Side-chain replacements in a nanobody directed at a Hint domain-containing protein

Target, a Hedgehog/Intein (Hint) domain-containing protein, possibly a single domain of it: MPIPDIFQDHHNGLTGPICGGFDVTPDDGSDLAAMTRGVMVSSAGDVAVVLKNGDAIILPGLAPGVIYPVRVARVLATGTTAAGIKGLI

Starting nanobody (VHH): QVQLVESGGGVVQPGRSLRLSCAASGFTFSNYLLGWYRQAPGKQRELVASINSDSGRTNYADSVKGRFTISRDNSKNTMYLQMNSLKPEDTAVYYCATIDLSIRNPPIYWGQGTQVTVSS

Computed backbone of the complex, before any changes:
């Protein structure tokens, strides 16, 4: 049986709780399956990204156990030193 | 138009060294990611080493840590891969790649590749 969602009639904006996620395989040539609302890593390091607006930057020194509230379209393999990257939506 | 030309590949015995070069043209010299990839026959192309042009931070695949060193010379727009203590499993076509971080939605550009063969 599906678990009832007693908050199903509430609007979940960009700053609302994370409701979904996926594993990221960094890839210089492909966008993520979905635009993120956040990212996490399992192993500390840099994450090279293309953001929602197309800007390419290095997110420096991300730490495990932290949710980083960034809208990411692509995670680049070149320049990414972190591991176990999760895209959160 | 970005162009990358690799050189320095060859056939060497295990335990020897090679130094690969990648000459680049057609992009700005300020804010970009540089990488070396390799592809062995029947395998997927894998990242071997990368360097951020501004910070100088590097990354290496676990299989090459301590043996390979990526470096660059901005004045010559050239990237290098020093490969020491070569093993037969390092046999592959080596490609350089670049991503220009100064442009939006930046494409990755690949060189044509240079063959490295390590055989006894």

The site comprised strands and loops of the target. In the starting binder, Leu33 of CDR1 rested on target Ile58, Thr78 and Gly79, while framework Tyr37 hydrogen-bonded to target Asp28 and Thr78. CDR2 reached target Asp46, Thr78, Thr80 and Thr81, and CDR3 covered target Asp28, Gly54 to Ala56, Ile58 and Leu76.

All structures and binding effects described here were computed predictions, not experimental findings. Numbering is sequential along each chain and follows no antibody scheme. Every replacement was made in the working design, meaning the best binder up to that point.

Leu33→Phe/Asn52→Asp made for a far worse predicted binder. Binder Leu33 had lain against target Ile58, Thr78 and Gly79, whereas binder Asn52 had only grazed Ile58. The variant could not be placed reliably on the target. Crowding by the ring or a new negative charge facing an acidic site could have been responsible.

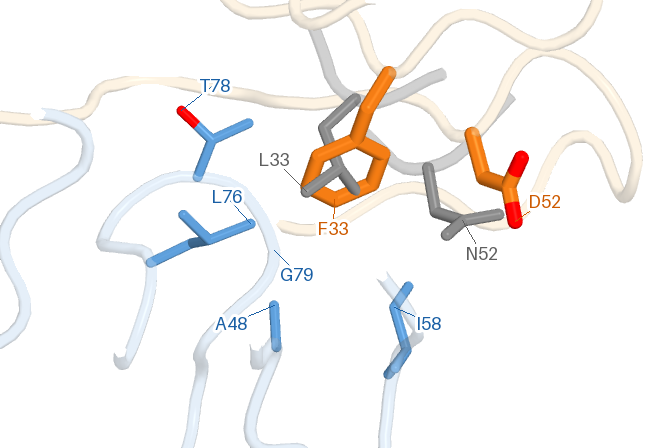
Leu33→Phe/Asn52→Asp near target Ile58, Thr78 and Gly79, with old side chains gray, new ones orange and target residues blue. These views use one predicted model apiece and draw its polar contacts as dashes; the text counts only contacts that most of the models share.

The modelled grip of the Ser55→Leu/Ile103→Val variant neither tightened nor loosened appreciably, and it was not kept. Binder Leu55 brushed target Asp46, Ile58 and Pro60, where serine had made no lasting contact. Binder Val103 stayed as peripheral as isoleucine, and binder Leu33 gained packing against target Leu76. These additions apparently amounted to little.

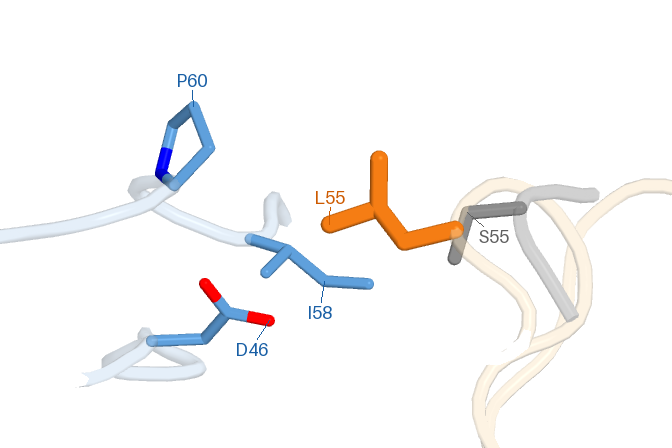
Ser55→Leu beside target Asp46, Ile58 and Pro60.

When the binder carried Ser50→Lys/Ile108→Met, its predicted affinity fell. Binder Ser50 had sat against target Thr78, and binder Ile108 against target Asp28. No dependable complex emerged, but a long, charged lysine may have fitted poorly in the space of a serine.

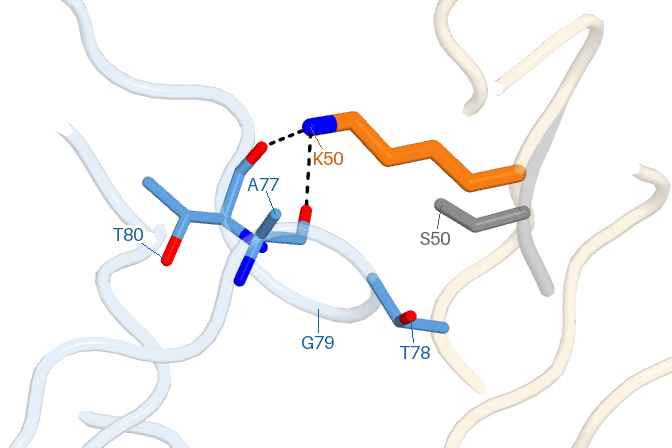
Ser50→Lys beside target Ala77 to Thr80.

Compared with the working design, the Leu34→Tyr/Ile99→Ala variant was predicted to bind far more weakly. Binder Ile99 had contacted target Asp28 and Leu76, while binder Leu34 had scarcely reached target Thr78. The new binding mode was uncertain. Alanine probably gave up nonpolar contact, and tyrosine may have disturbed the nanobody's own packing.

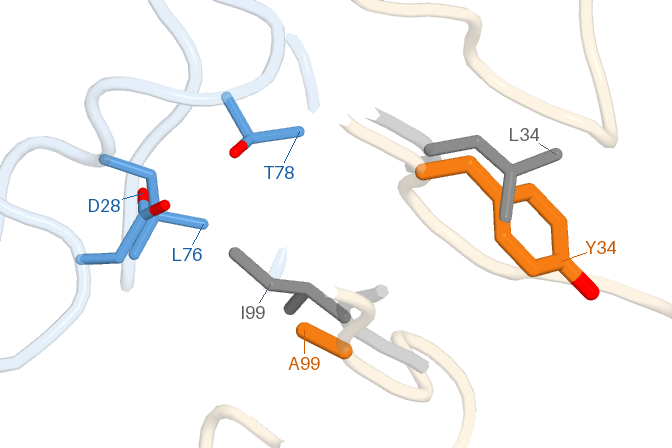
Leu34→Tyr/Ile99→Ala with target Asp28, Leu76 and Thr78.

Leu33→Phe/Ile99→Val gave a much poorer binder in the model, with no trustworthy placement. It enlarged the side chain facing target Ile58 and shortened the one facing target Leu76. Both variants containing Phe33 fared badly, which suggested a preference for leucine, although neither isolated that replacement.

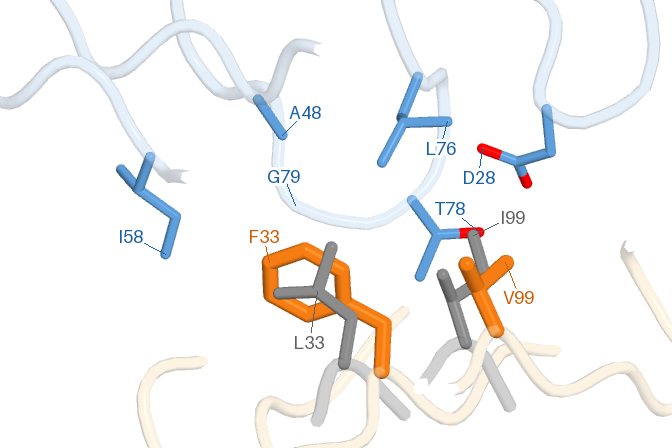
Leu33→Phe/Ile99→Val with target Asp28, Ile58, Leu76 and Thr78.

The computed grip of the Ser55→Asp/Ile99→Tyr variant loosened greatly, and its contacts could not be assigned. Tyrosine may have been too bulky for the isoleucine's place against target Asp28 and Leu76. The aspartate, replacing a serine without stable contacts, also added negative charge opposite an acidic surface.

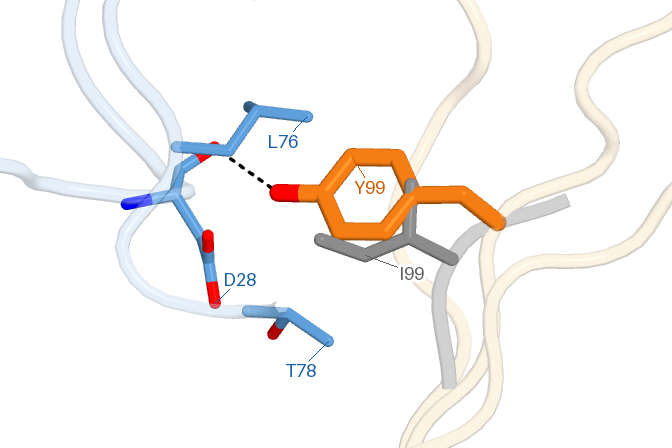
Ile99→Tyr with target Asp28, Leu76 and Thr78.

With Ser53→Gly/Ser55→Gly/Ile103→Arg, expected affinity dropped. Neither serine had engaged the target consistently, and binder Ile103 had only skimmed target Gly54 and Ala56, so the old contacts did not explain the loss. The variant had no well-defined position, and two glycines may have made CDR2 too flexible.

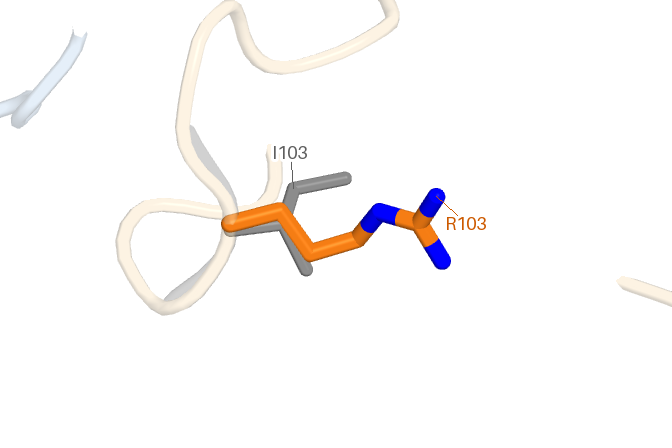
Ile103→Arg, with no target residue near enough to be drawn.

The Arg57→His/Arg104→Tyr variant was computed to bind far more weakly than the working design. Binder Arg57 had formed a salt bridge with target Asp46, and binder Arg104 another with target Asp55. No reliable structure resulted. Tyrosine and a mostly neutral histidine would preserve neither charge pair, a likely reason for the loss.

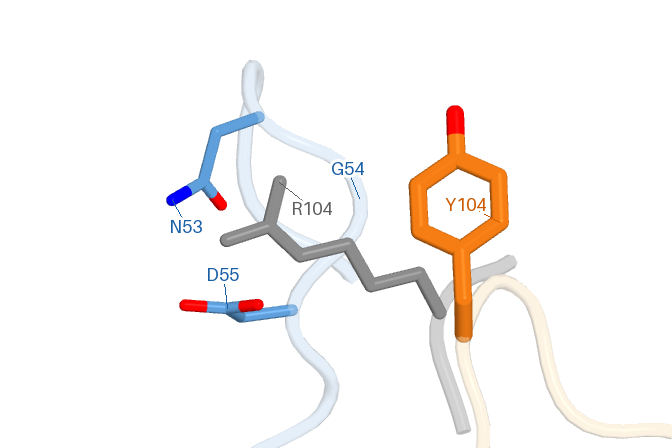
Arg104→Tyr beside target Asn53, Gly54 and Asp55.

Phe29→Leu/Asp54→Gln/Ser55→Tyr made for a better predicted binder and became the working design. None of the three original residues had held a stable contact. Binder Tyr55 now packed against target Ile58 and Pro60, binder Gln54 lightly touched that isoleucine, and binder Leu29 stayed off the interface. Elsewhere, binder Leu33 gained target Leu76, and binder Asn52 settled against target Gly79 and hydrogen-bonded to its backbone. An aromatic ring suits the nonpolar surfaces of isoleucine and proline, and removing an aspartate may have eased repulsion from target Asp46, but the contributions were not separated.

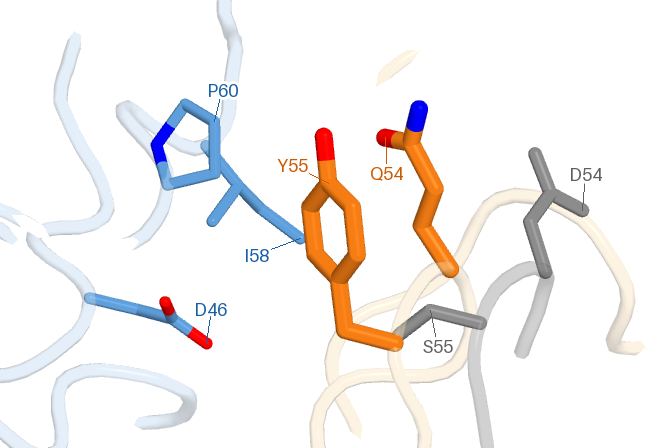
Asp54→Gln/Ser55→Tyr with target Asp46, Ile58 and Pro60.

The predicted hold of the Arg57→Lys/Ile99→Thr/Ile108→Tyr variant slackened sharply, leaving no credible bound arrangement. Lysine kept the charge that had paired with target Asp46 but lacked arginine's reach and forked hydrogen bonding. Threonine brought polarity toward target Leu76, and tyrosine added bulk by target Asp28. Any of these could have contributed.

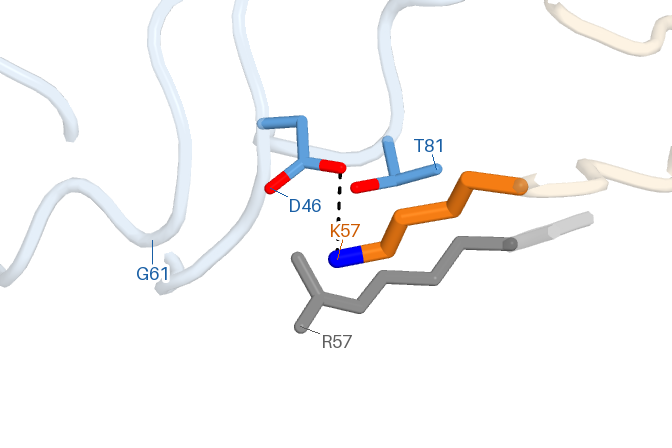
Arg57→Lys with target Asp46, Gly61 and Thr81.

When the binder carried Asn52→Thr/Tyr55→Phe, its computed affinity fell steeply. Binder Asn52 had hydrogen-bonded to target Asp46 and the Gly79 backbone, but threonine retained only the packing against target Ile58. Binder Phe55 lost the tyrosine's contacts, and binder Ser50 lost its own hydrogen bond to target Gly79. The amide, the tyrosine hydroxyl or both apparently helped to seat CDR2.

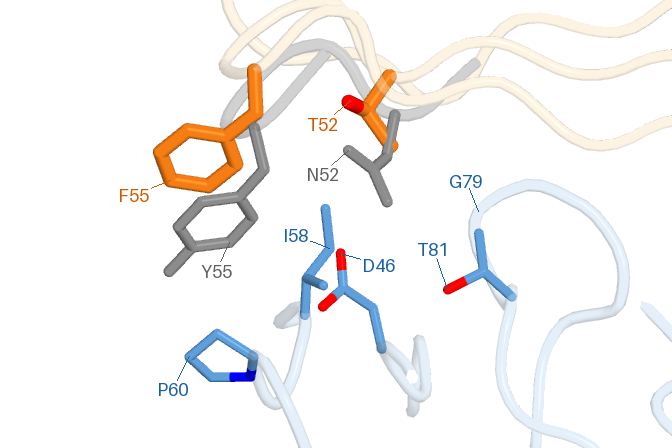
Asn52→Thr/Tyr55→Phe with target Asp46, Ile58, Pro60 and Gly79.

Relative to the working design, the Tyr55→Glu/Ile103→Arg variant bound far more weakly in the model. Ring packing against target Ile58 and Pro60 gave way to a carboxylate close to target Asp46, and binder Asn52 lost both hydrogen bonds. Binder Arg103 remained marginal, so repulsion and lost packing at binder position 55 seemed the likelier causes.

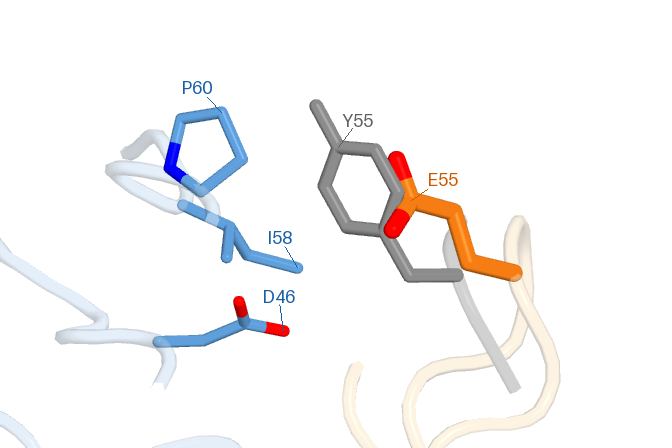
Tyr55→Glu beside target Asp46, Ile58 and Pro60.

Tyr32→Phe/Tyr55→Gly/Ile103→Arg produced a far worse predicted binder whose orientation remained unsettled. Binder positions 32 and 103 had offered little or no contact. Glycine removed the ring covering target Ile58 and Pro60, plausibly the most costly of the three changes.

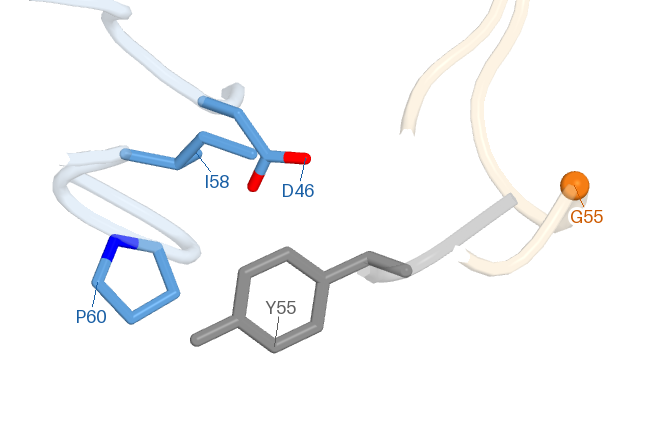
Tyr55→Gly, overlaid on the earlier design's pose, with target Asp46, Ile58 and Pro60.

The modelled grip of the Tyr32→Arg/Ile108→Thr variant tightened, and both replacements entered the working design. Binder position 32 made no persistent contact before or after, and binder Thr108 touched target Asp28 more lightly than isoleucine had. The contacts therefore did not explain the gain. Longer-range attraction between arginine and the acidic site was one possibility, and a more polar neighbor for target Asp28 was another.

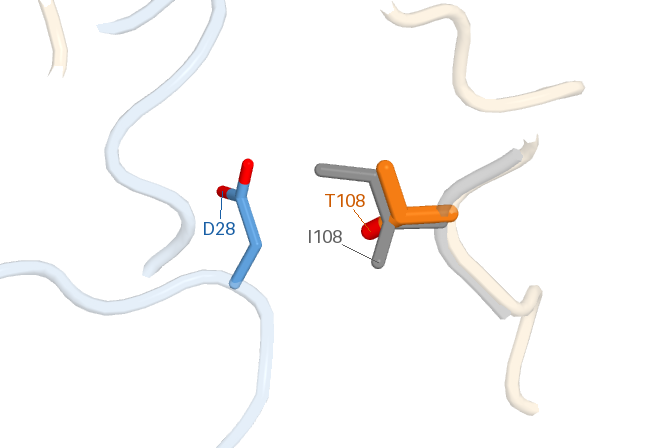
Ile108→Thr beside target Asp28.

With Tyr55→His/Thr58→Val, predicted affinity declined greatly. Binder His55 did not maintain the packing against target Ile58 and Pro60, and binder Asn52 lost its bonds to target Asp46 and Gly79. Binder position 58 grazed target Thr81 as before. The pattern suggested that the tyrosine helped to hold the nearby asparagine in place.

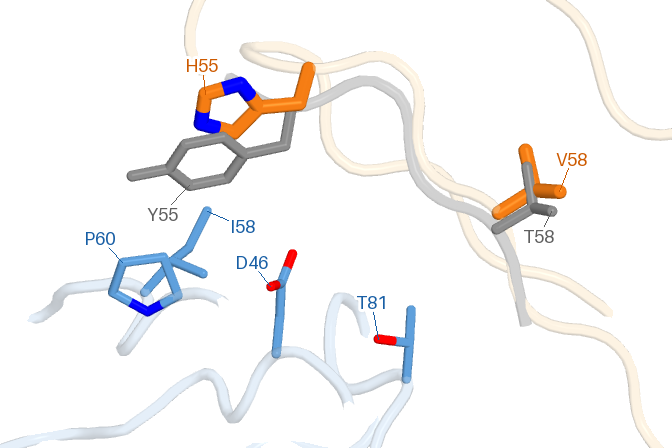
Tyr55→His/Thr58→Val with target Asp46, Ile58, Pro60 and Thr81.

The Leu34→Asp/Ser50→Ala/Asn105→Asp variant was expected to bind much more weakly than the working design and yielded no convincing complex. Binder Ser50 had hydrogen-bonded to the target Gly79 backbone, which an alanine side chain cannot do. Binder Asp34 may have buried a charge within the nanobody. Binder Asn105 had bonded to target Gly54 through backbone atoms, making its replacement harder to interpret.

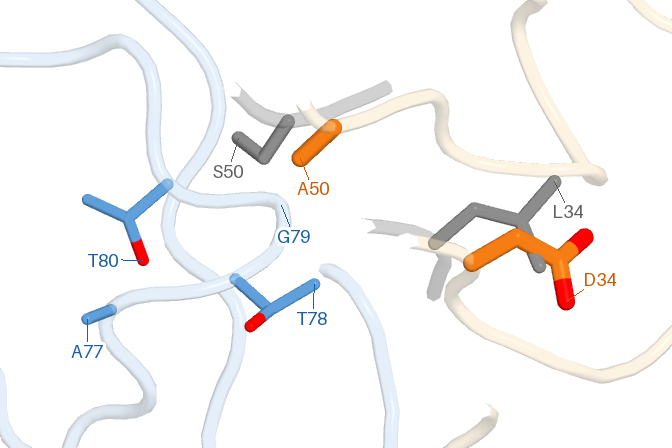
Leu34→Asp/Ser50→Ala with target Ala77 to Thr80.

Arg32→Leu/Gln54→Tyr/Thr108→Val made for a far worse computed binder. Binder Leu32 stayed out of contact, Tyr54 lay against target Ile58 as glutamine by then did, and binder Val108 packed against target Asp28. Binder Leu33, Arg104 and Pro106 gained contacts with target Gly79, Asn53 and Val50, respectively. However, binder Ser50 and Asn52 both lost their hydrogen bonds to target Gly79. Those bonds, perhaps together with the lost positive charge, appeared to outweigh the additions.

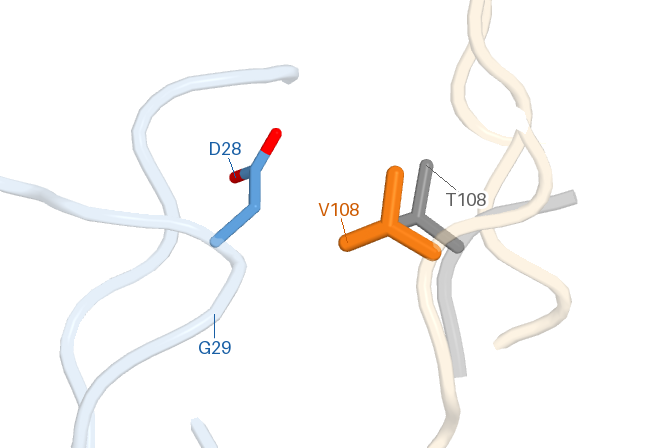
Thr108→Val beside target Asp28 and Gly29.

The predicted grip of the Leu101→Glu/Pro106→Ala variant loosened severely. Binder Glu101 kept contact with target Ala56 but lost Ile58, and binder Ala106 only brushed the target alanine on which proline had rested. The backbone of binder Asn105 gained a hydrogen bond to target Arg74, but binder Arg104 lost its salt bridge and binder Leu33 lost target Leu76. This nonpolar strand surface seemed ill suited to a carboxylate, a smaller side chain or both.

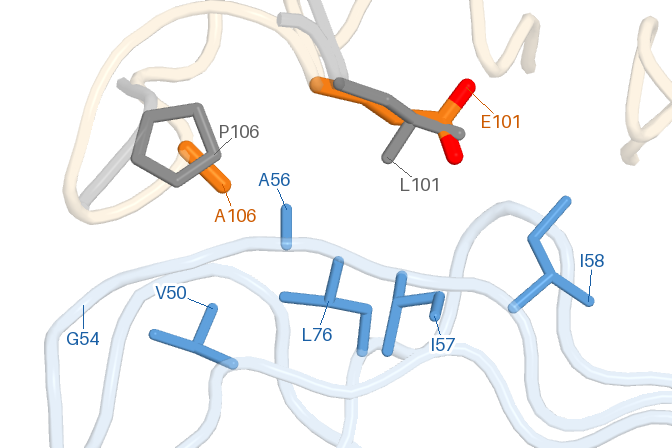
Leu101→Glu/Pro106→Ala with target Val50, Ala56, Ile58 and Leu76.

When the binder carried Asn52→Pro/Asn59→Tyr/Thr108→Tyr, its expected affinity fell a long way, and its placement was unresolved. Proline removed the amide that had linked target Asp46 and Gly79. One tyrosine displaced an asparagine bonded to the target Thr80 backbone, and the other may have crowded target Asp28.

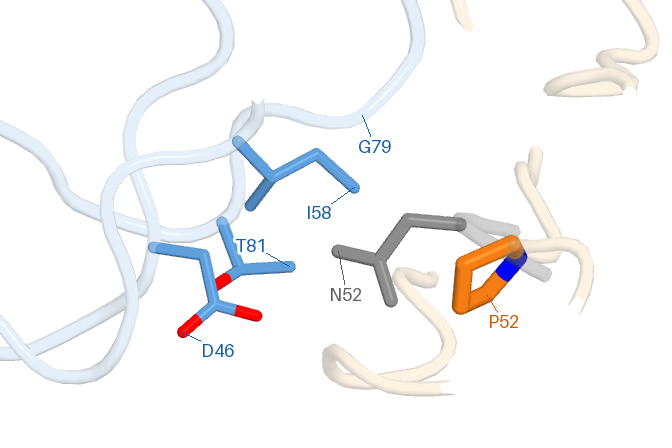
Asn52→Pro with target Asp46, Ile58, Gly79 and Thr81.

The best design overall carried Phe29→Leu/Tyr32→Arg/Asp54→Gln/Ser55→Tyr/Ile108→Thr. It was predicted to bind far better than the starting nanobody, with moderate confidence in the modelled interface.

Final nanobody: QVQLVESGGGVVQPGRSLRLSCAASGFTLSNRLLGWYRQAPGKQRELVASINSQYGRTNYADSVKGRFTISRDNSKNTMYLQMNSLKPEDTAVYYCATIDLSIRNPPTYWGQGTQVTVSS

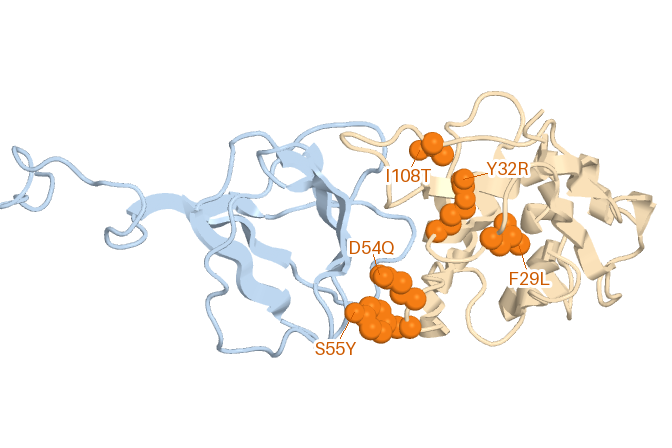
The final complex, with the target pale blue, the binder pale orange and side chains differing from the start as orange spheres.

Taken together, the predictions favored nonpolar cover for target Ala56, Ile58, Pro60 and Leu76, supplied by binder Leu33, Tyr55, Ile99, Leu101 and Pro106. Around it, they favored compact hydrogen-bonding side chains, with binder Ser50, Asn52 and Asn59 engaging the backbone of target Gly79 and Thr80. Binder Arg57 and Arg104 paired with target Asp46 and Asp55, while framework Tyr37 and Leu47 made contacts that were never tested. Binder Arg32 and Thr108 were favored as a pair, and Leu29 and Gln54 only in company with Tyr55.

The predictions disfavored acidic residues at binder positions 55 and 101, added bulk at 33 and 50, replacement of Asn52, Tyr55 or Ile99, and loss of the salt-bridging arginines. Because every variant combined replacements, these preferences remained inferences. Extra contacts elsewhere did not rescue predicted binding when the hydrogen bonds to target Gly79 were lost.